# Designing a minibinder against an ARMT1-like protein

The target is the damage-control phosphatase ARMT1-like metal-binding domain-containing protein from Methanomethylovorans sp. PtaU1.Bin093.

Target sequence: MGFDASEDKFEAAFLKYFDQGLDVDDTPRMLGLLQDVVYIADNCGEILFDMVVFDVIKKLGGKITLVVRGGPILTDVTLEEVKEFEIDKKVDRVMTTGSNAVGVLVEEAPAELLKAMKDATLIISKGMANYETLSEHNFGPIAYMLLTKCECVAEDLGLEQGLSVAKLMNYP

Starting binder: MKKKDKKDKKDEEKDEELEDAREEISKAFSLTVDGDDDDPDYGHFAQQLIFIEKLLKKLEKKKKK

Backbone model:
Amino acid sequence: MGFDASEDKFEAAFLKYFDQGLDVDDTPRMLGLLQDVVYIADNCGEILFDMVVFDVIKKLGGKITLVVRGGPILTDVTLEEVKEFEIDKKVDRVMTTGSNAVGVLVEEAPAELLKAMKDATLIISKGMANYETLSEHNFGPIAYMLLTKCECVAEDLGLEQGLSVAKLMNYP
Amino acid sequence: MKKKDKKDKKDEEKDEELEDAREEISKAFSLTVDGDDDDPDYGHFAQQLIFIEKLLKKLEKKKKK
């Protein structure tokens, strides 16, 4: 196993992306919208960072509704991880997408989720799959936080691949 | 030379919430290292840290009010 948590290698890779920054950066506008946030998670590889986001938003006085997959799919966050990490104690509500599909199948989404998204001051949508399924609808204000790893998503956004994106859409 | 600002208790109380958040970030890094250079997790981790930093700056401004 060698040094699987090598701080030197982790720091170098991380600093490369950190110095790159957000290539599309609507975060200044997002920061004004944090009163009632619906946070649509992607995979569990980043869940510990998501929990830090929740903590700071709550310290800012915002409310968090965490949305996870309705059933197991690959490494995406589900109610199983919420229970395991006690995330329900760190957010105001937990909801599911109502299915185990990648992304959010709006036609199968619970009515309570759709109402929460309509009432939110900001929807934070993590990852390309959530973008692909939500962007064909008019939910907003919605911030898509993603990397343009997929050519189709990059082209749809009018961007190159390999960019770090925080793009606020459907904001009147 | 290390520099430690030993401020009065007022500033220390404001800084404790910020320091707590920074400690959680450090913990998340130490637990989630993957090591794969073309792994999107590194990009997502960096994006999240940048967002967290912006949130912390906003929290810092709120506490100065």

All structures and outcomes here are predictions from a structural model, and none has been measured.

## The face of helix 2

Step 1 is Q48V/E53D. Binder Q48 hydrogen-bonds to target Y39 and D50 and rests on F49, while binder E53 grazes target F18. Against the starting design, the pair likely ties on binding. Valine keeps only the F49 contact and aspartate settles against F18, suggesting that the glutamine's hydrogen bonds are dispensable here. The starting design remains the current lead.

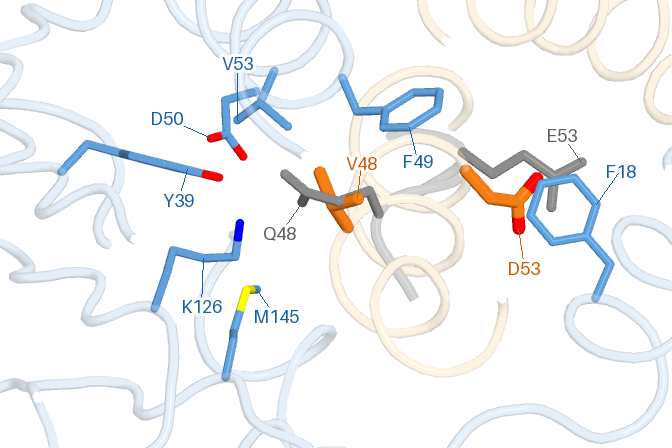
Q48V/E53D near target F18, Y39, F49 and D50, with old side chains gray, new ones orange and target residues blue. These views use one predicted model apiece and draw its polar contacts as dashes; the text goes by what most predictions agree on, which may be fewer bonds.

Step 2, F29V/Q48R, changes that glutamine again, along with a ring lying against target F10, F14 and F49. It is predicted to make the binder far less sticky, with no reliable placement on the target. Valine may underfill the aromatic patch, or arginine may crowd its site.

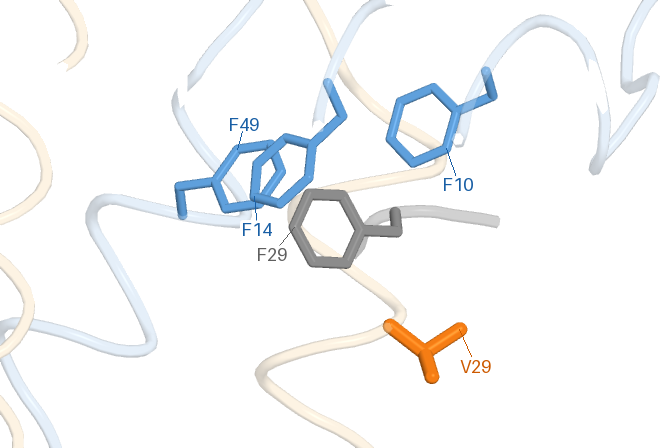
F29V overlaid on the earlier pose, with target F10, F14 and F49.

Step 3 is I50Y/F51I. Binder I50 touches target F18, G21 and L22, and binder F51 sits among target T27, M30, V53, I124 and M145. Under these mutations, predicted binding is much worse and the pose uncertain. Enlarging one side chain while shrinking its neighbour may spoil a close fit.

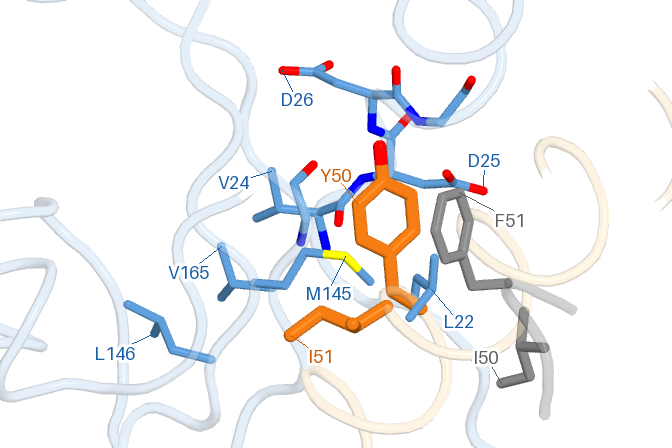
I50Y/F51I overlaid on the earlier pose, near target L22, T27 and M145.

Step 4, Y42L/F51L/K62F, replaces the same phenylalanine, a tyrosine touching target F10, A13 and Y17, and a lysine hydrogen-bonded to the backbone of target L60. Against the current lead, it likely loses heavily, and no convincing pose emerges. The rings at 42 and 51 may supply packing that leucine cannot.

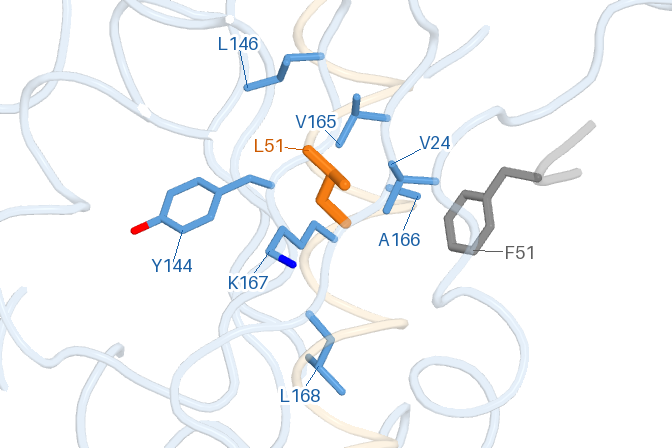
F51L overlaid on the earlier pose, near target Y144, L146 and V165.

Step 5 is G43S/A46Y/Q47M. Binder G43 skims target Y17 and L147, and binder A46 touches target F14 and Y17. Binder Q47 lies on target L22 and M145, hydrogen-bonding to S164 and the backbones of L146 and V165. The binder is predicted to be about as sticky as before. Serine changes little, tyrosine hydrogen-bonds to target S164, and methionine spreads over target L22, M145, L146 and L147. The new contacts may offset the lost ones, and the current lead stays.

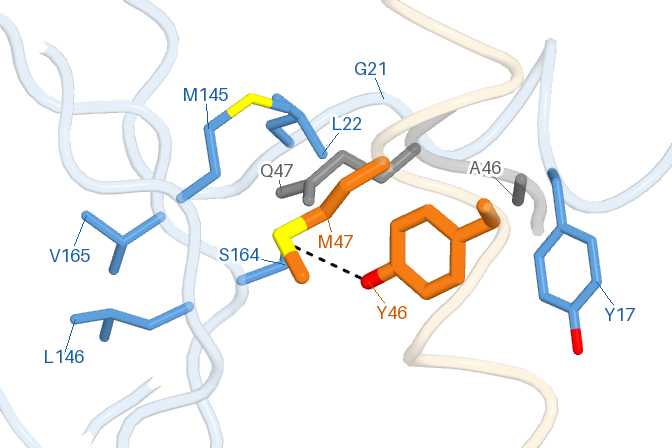
A46Y and Q47M near target Y17, L22, M145 and S164.

## The target's phenylalanine patch and its surroundings

Step 6 is A28L/L31F/L49T. Binder A28 touches target L48 and F49, binder L31 touches target L48, and binder L49 meets target F14 and F18. Under this change, computed binding is worse, without a dependable pose. Threonine may be too small and polar for those rings, though the added bulk on helix 1 could also be responsible.

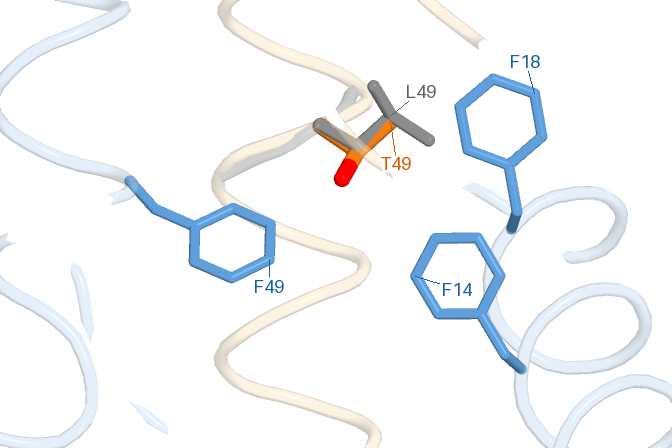
L49T with target F14, F18 and F49.

Step 7, Y42F/A46F, alters two binder residues flanking target Y17. Against the current lead, it likely loses by a wide margin, and the model cannot settle on a pose. Tyrosine was tolerated at 46 in step 5, so bulk alone is a poor explanation. A hydroxyl may matter at either position.

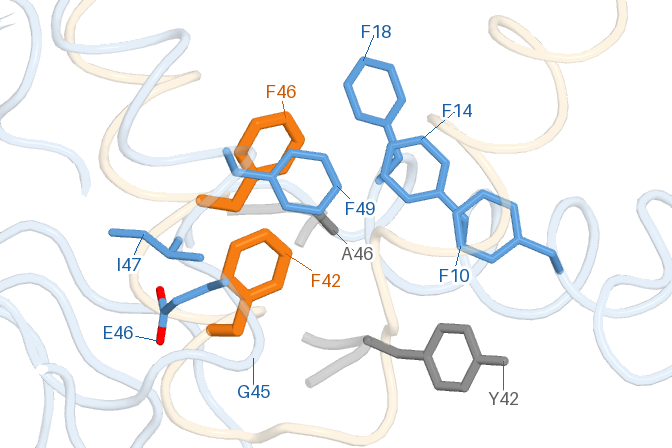
Y42F/A46F overlaid on the earlier pose, near target F10, F14, F18 and F49.

Step 8 is T32I/L49I/K58F. Binder T32 only brushes target G45 and F49, binder L49 contacts target F14 and F18, and binder K58 lies along target L31 and L60. The trio is predicted to make the binder stickier and becomes the current lead. Binder I32 now rests on target F49, I49 reaches target F3 and F49 as well as its old partners, and F58 covers the same two leucines. Better coverage of nonpolar surface is the probable reason, although no single mutation can be credited.

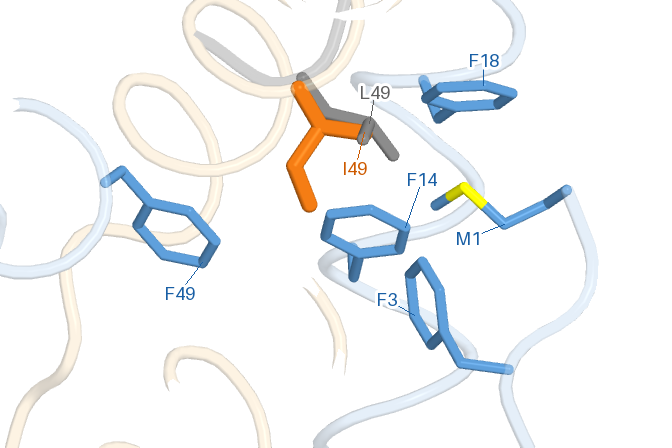
L49I among target M1, F3, F14, F18 and F49.

Step 9 is Y42F/L55Q. Binder Y42 now touches target F10, A13 and F14, while binder L55 nestles against target V53, V56 and I57. Under this pair, predicted binding is much worse, with no trustworthy pose. Burying an amide among aliphatic side chains is usually costly, but Y42F also featured in step 7 and remains suspect.

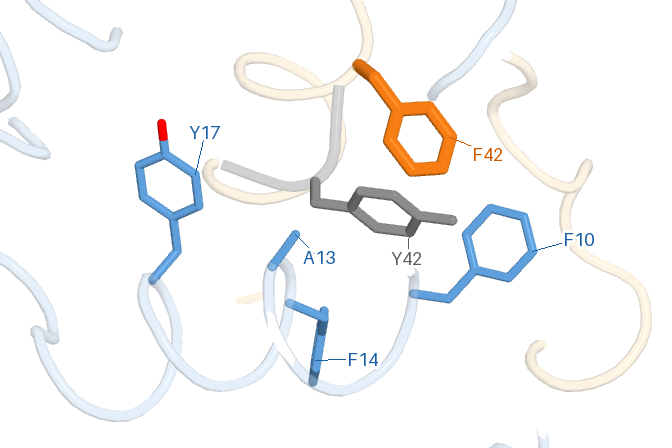
Y42F overlaid on the earlier pose, with target F10, A13, F14 and Y17.

Step 10, A28T/Y42A/Q47I, changes that tyrosine, the alanine on target L48 and F49, and the glutamine bonded to target L146, S164 and V165. Against the current lead, it likely loses badly. The pose shifts: threonine keeps its partners, alanine reaches only target Y17, and isoleucine packs without hydrogen bonding. Since step 5 tolerated losing the glutamine, the missing ring or isoleucine's branched shape seems a likelier cause.

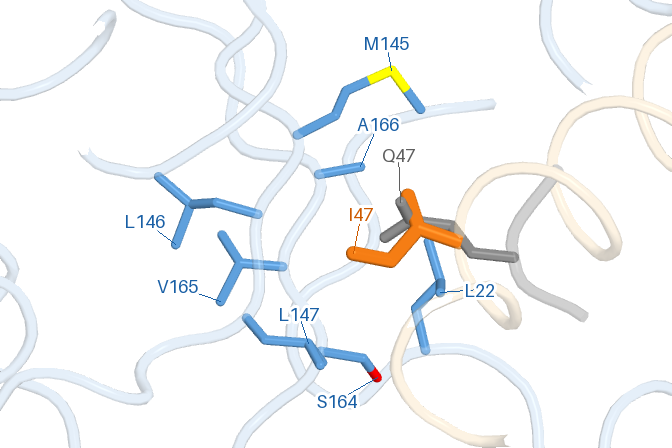
Q47I near target L22, M145, L146 and S164.

## The helix flanks and the connecting loop

Step 11 is D20L/I52F/F58Y. Binder D20 has no lasting partner, binder I52 touches target F49, V52 and V53, and binder F58 covers target L31 and L60. These mutations are expected to make the binder less sticky. Leucine finds no partner and tyrosine keeps the existing ones. The ring at 52 trades target F49 and V53 for V56, and binder L55 loses target I57, suggesting that the ring fits poorly.

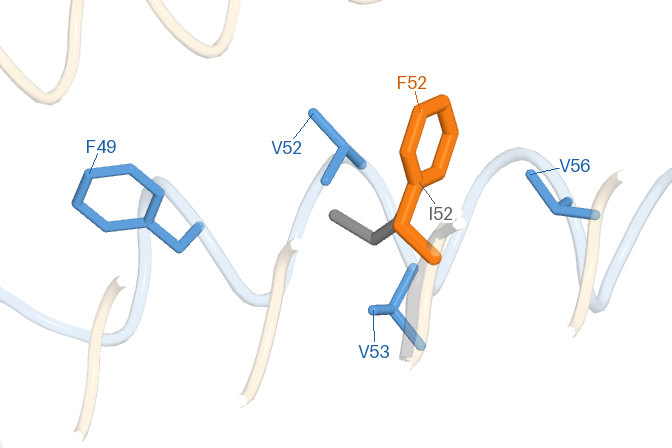
I52F with target F49, V52, V53 and V56.

Step 12 is F29Y/V33K/F45V. In the current lead, binder F29 touches target F3, F14 and F49, binder V33 touches target F10, and binder F45 lies on target F14, G45, E46 and F49. Under these mutations, predicted binding is better, and all three are carried forward. Tyrosine lies against target F10 and F14 and hydrogen-bonds to the backbone of E11, a residue the lysine also touches. Valine retains target F14 and F49. Together they may relieve crowding among the rings while adding a polar anchor.

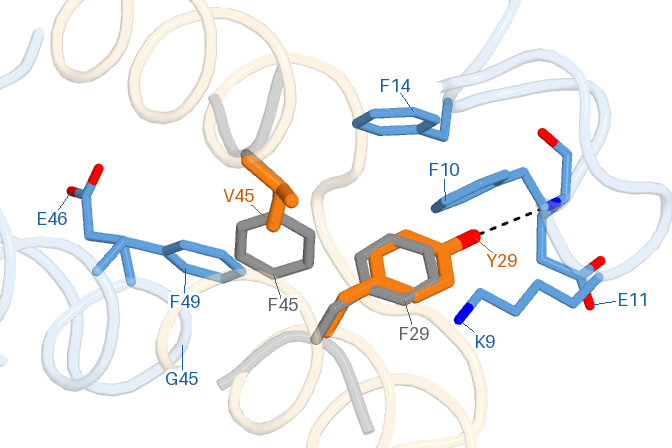
F29Y and F45V near target F10, E11, F14 and F49.

Step 13 is E17D/D36F. Binder E17 by now scarcely reaches target K59, and binder D36, in the loop, has no regular partner. Against the current lead, the pair likely wins and takes its place. Aspartate rests against K59, while phenylalanine meets target I47, L48 and F85. Nearby, binder H44 gains a hydrogen bond to target E46. Covering an additional hydrophobic patch is a plausible explanation, though the two mutations are not tested separately.

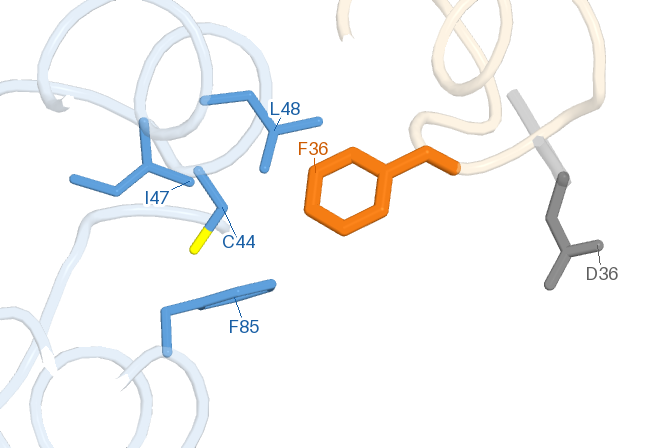
D36F, with the old binder overlaid on the new pose, near target C44, I47, L48 and F85.

## Around binder position 49

Step 14 is Q48S/I49L/L59V. Binder Q48 hydrogen-bonds to target Y39, D50 and K126, binder I49 sits among target F3, F14, F18 and F49, and binder L59 touches target V56, K59 and L60. The binder is predicted to become far less sticky. Serine hardly reaches its neighbours, leucine loses target F18, and valine keeps only target L60. Step 1 tolerated valine at 48, so thinner packing probably explains more than the lost hydrogen bonds.

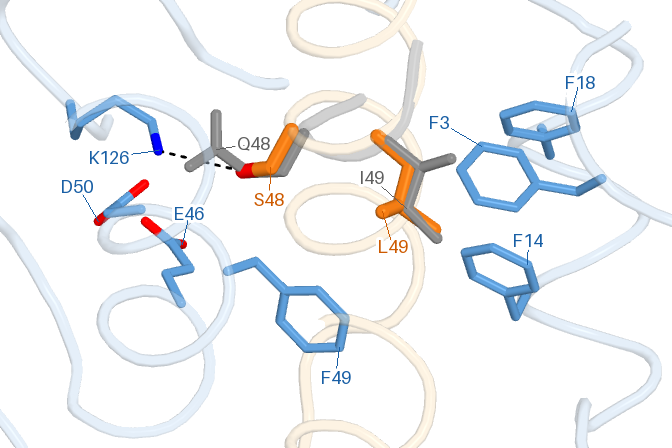
Q48S and I49L near target F14, F18, F49, D50 and K126.

Step 15, D34R/D41N/I49K, changes the same isoleucine, along with binder D34, which has no stable partner, and binder D41, which forms a salt bridge with target K149. Under this change, computed binding is much worse. Arginine finds no partner, the salt bridge disappears, and the new lysine misses target F3. Its charge probably suits the remaining rings poorly.

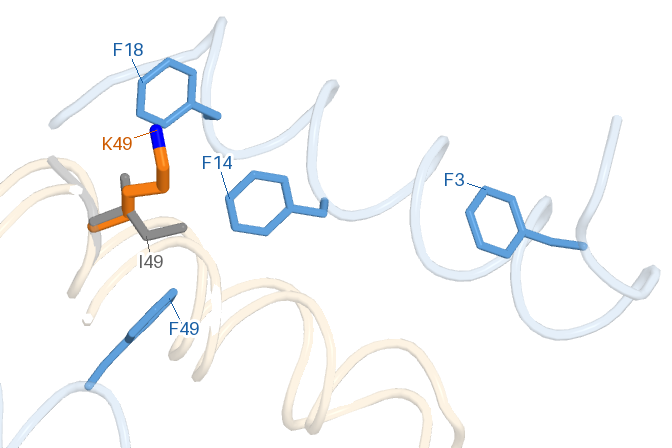
I49K with target F3, F14, F18 and F49.

Step 16, L31E/I49K, replaces the binder leucine on target L48 and the isoleucine within the aromatic cluster. Against the current lead, it likely loses. Glutamate still touches L48, but lysine again misses target F3, and binder Y29 loses its hydrogen bond to target E11. Both mutations put charge against nonpolar surface, so either could contribute.

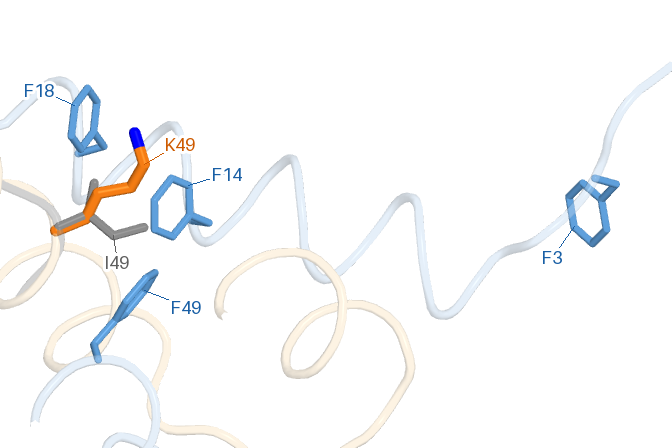
I49K among target F3, F14, F18 and F49.

Step 17 is D34R/H44E/I49K. Alongside the unpartnered D34 and the aromatic-facing I49, it changes binder H44, which hydrogen-bonds to target E46 and touches L146 and L147. The binder is expected to be much less sticky. Glutamate bonds to target N43 and K149 but sits close to the acidic target D42 and E46. Repulsion may add to the cost of lysine at 49, while arginine again makes no steady contact.

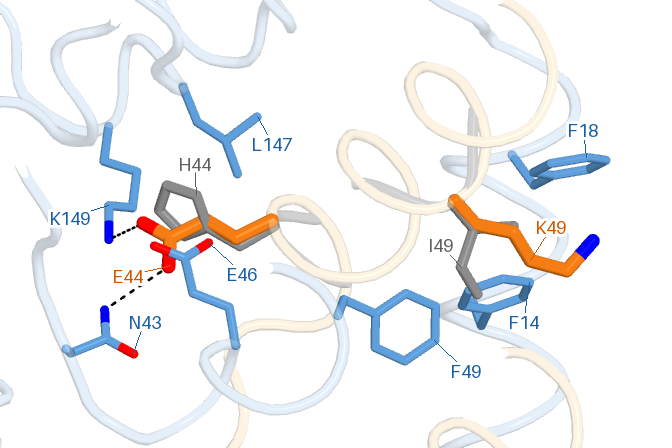
H44E and I49K near target F14, F18, N43, E46 and K149.

Step 18 is S26L/I49M/I52V. Binder S26 grazes target F3 and K9, binder I49 contacts the phenylalanine cluster, and binder I52 touches target V52 and V53. Under these mutations, predicted binding is much worse. Leucine gains target F10 and valine keeps its partners, but methionine loses target F3 and F49. Being hydrophobic may not be enough at 49 without the matching shape.

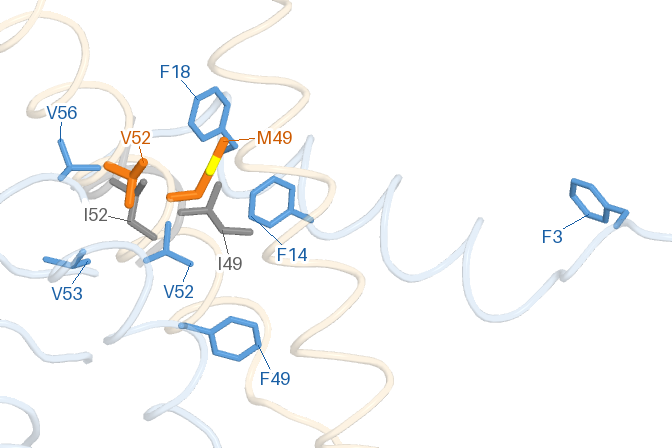
I49M and I52V near target F14, F18, F49, V52 and V53.

## What the target asks of a binder

The best design is the one from step 13, carrying E17D/F29Y/T32I/V33K/D36F/F45V/L49I/K58F. Its modelled interface is confident, and it is predicted to bind far better than the start.

Final binder: MKKKDKKDKKDEEKDEDLEDAREEISKAYSLIKDGFDDDPDYGHVAQQIIFIEKLLKFLEKKKKK

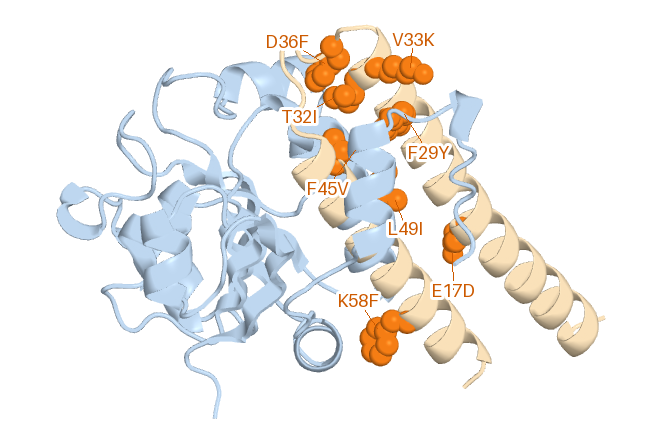
The whole final complex, with the target pale blue, the binder pale orange and side chains that differ from the start as orange spheres.

Because mutations come in groups, preferences at single positions are inferences. The predictions favor a hydrophobic core on the binder: I49 and the compact V45 against the target's phenylalanine cluster, I50 by target F18, F51 near target M30 and M145, and aliphatic I52, L55 and L59 along the target helix bearing V52 and V56. Around this core they favor rings, with binder Y29 and Y42 by target F14, F36 on target I47, L48 and F85, and F58 on target L31 and L60.

The favored polar contacts pair binder D41 with target K149, binder H44 with target E46, and binder Y29 with the backbone of target E11. The binder's glutamines at 47 and 48 also hydrogen-bond well, though methionine and valine, respectively, appear tolerable.

The predictions argue against charge at binder position 49, an acid at 44 and shorter side chains in the core. They also argue for keeping binder Y42 and F51, since every variant that replaces either is predicted to bind far worse.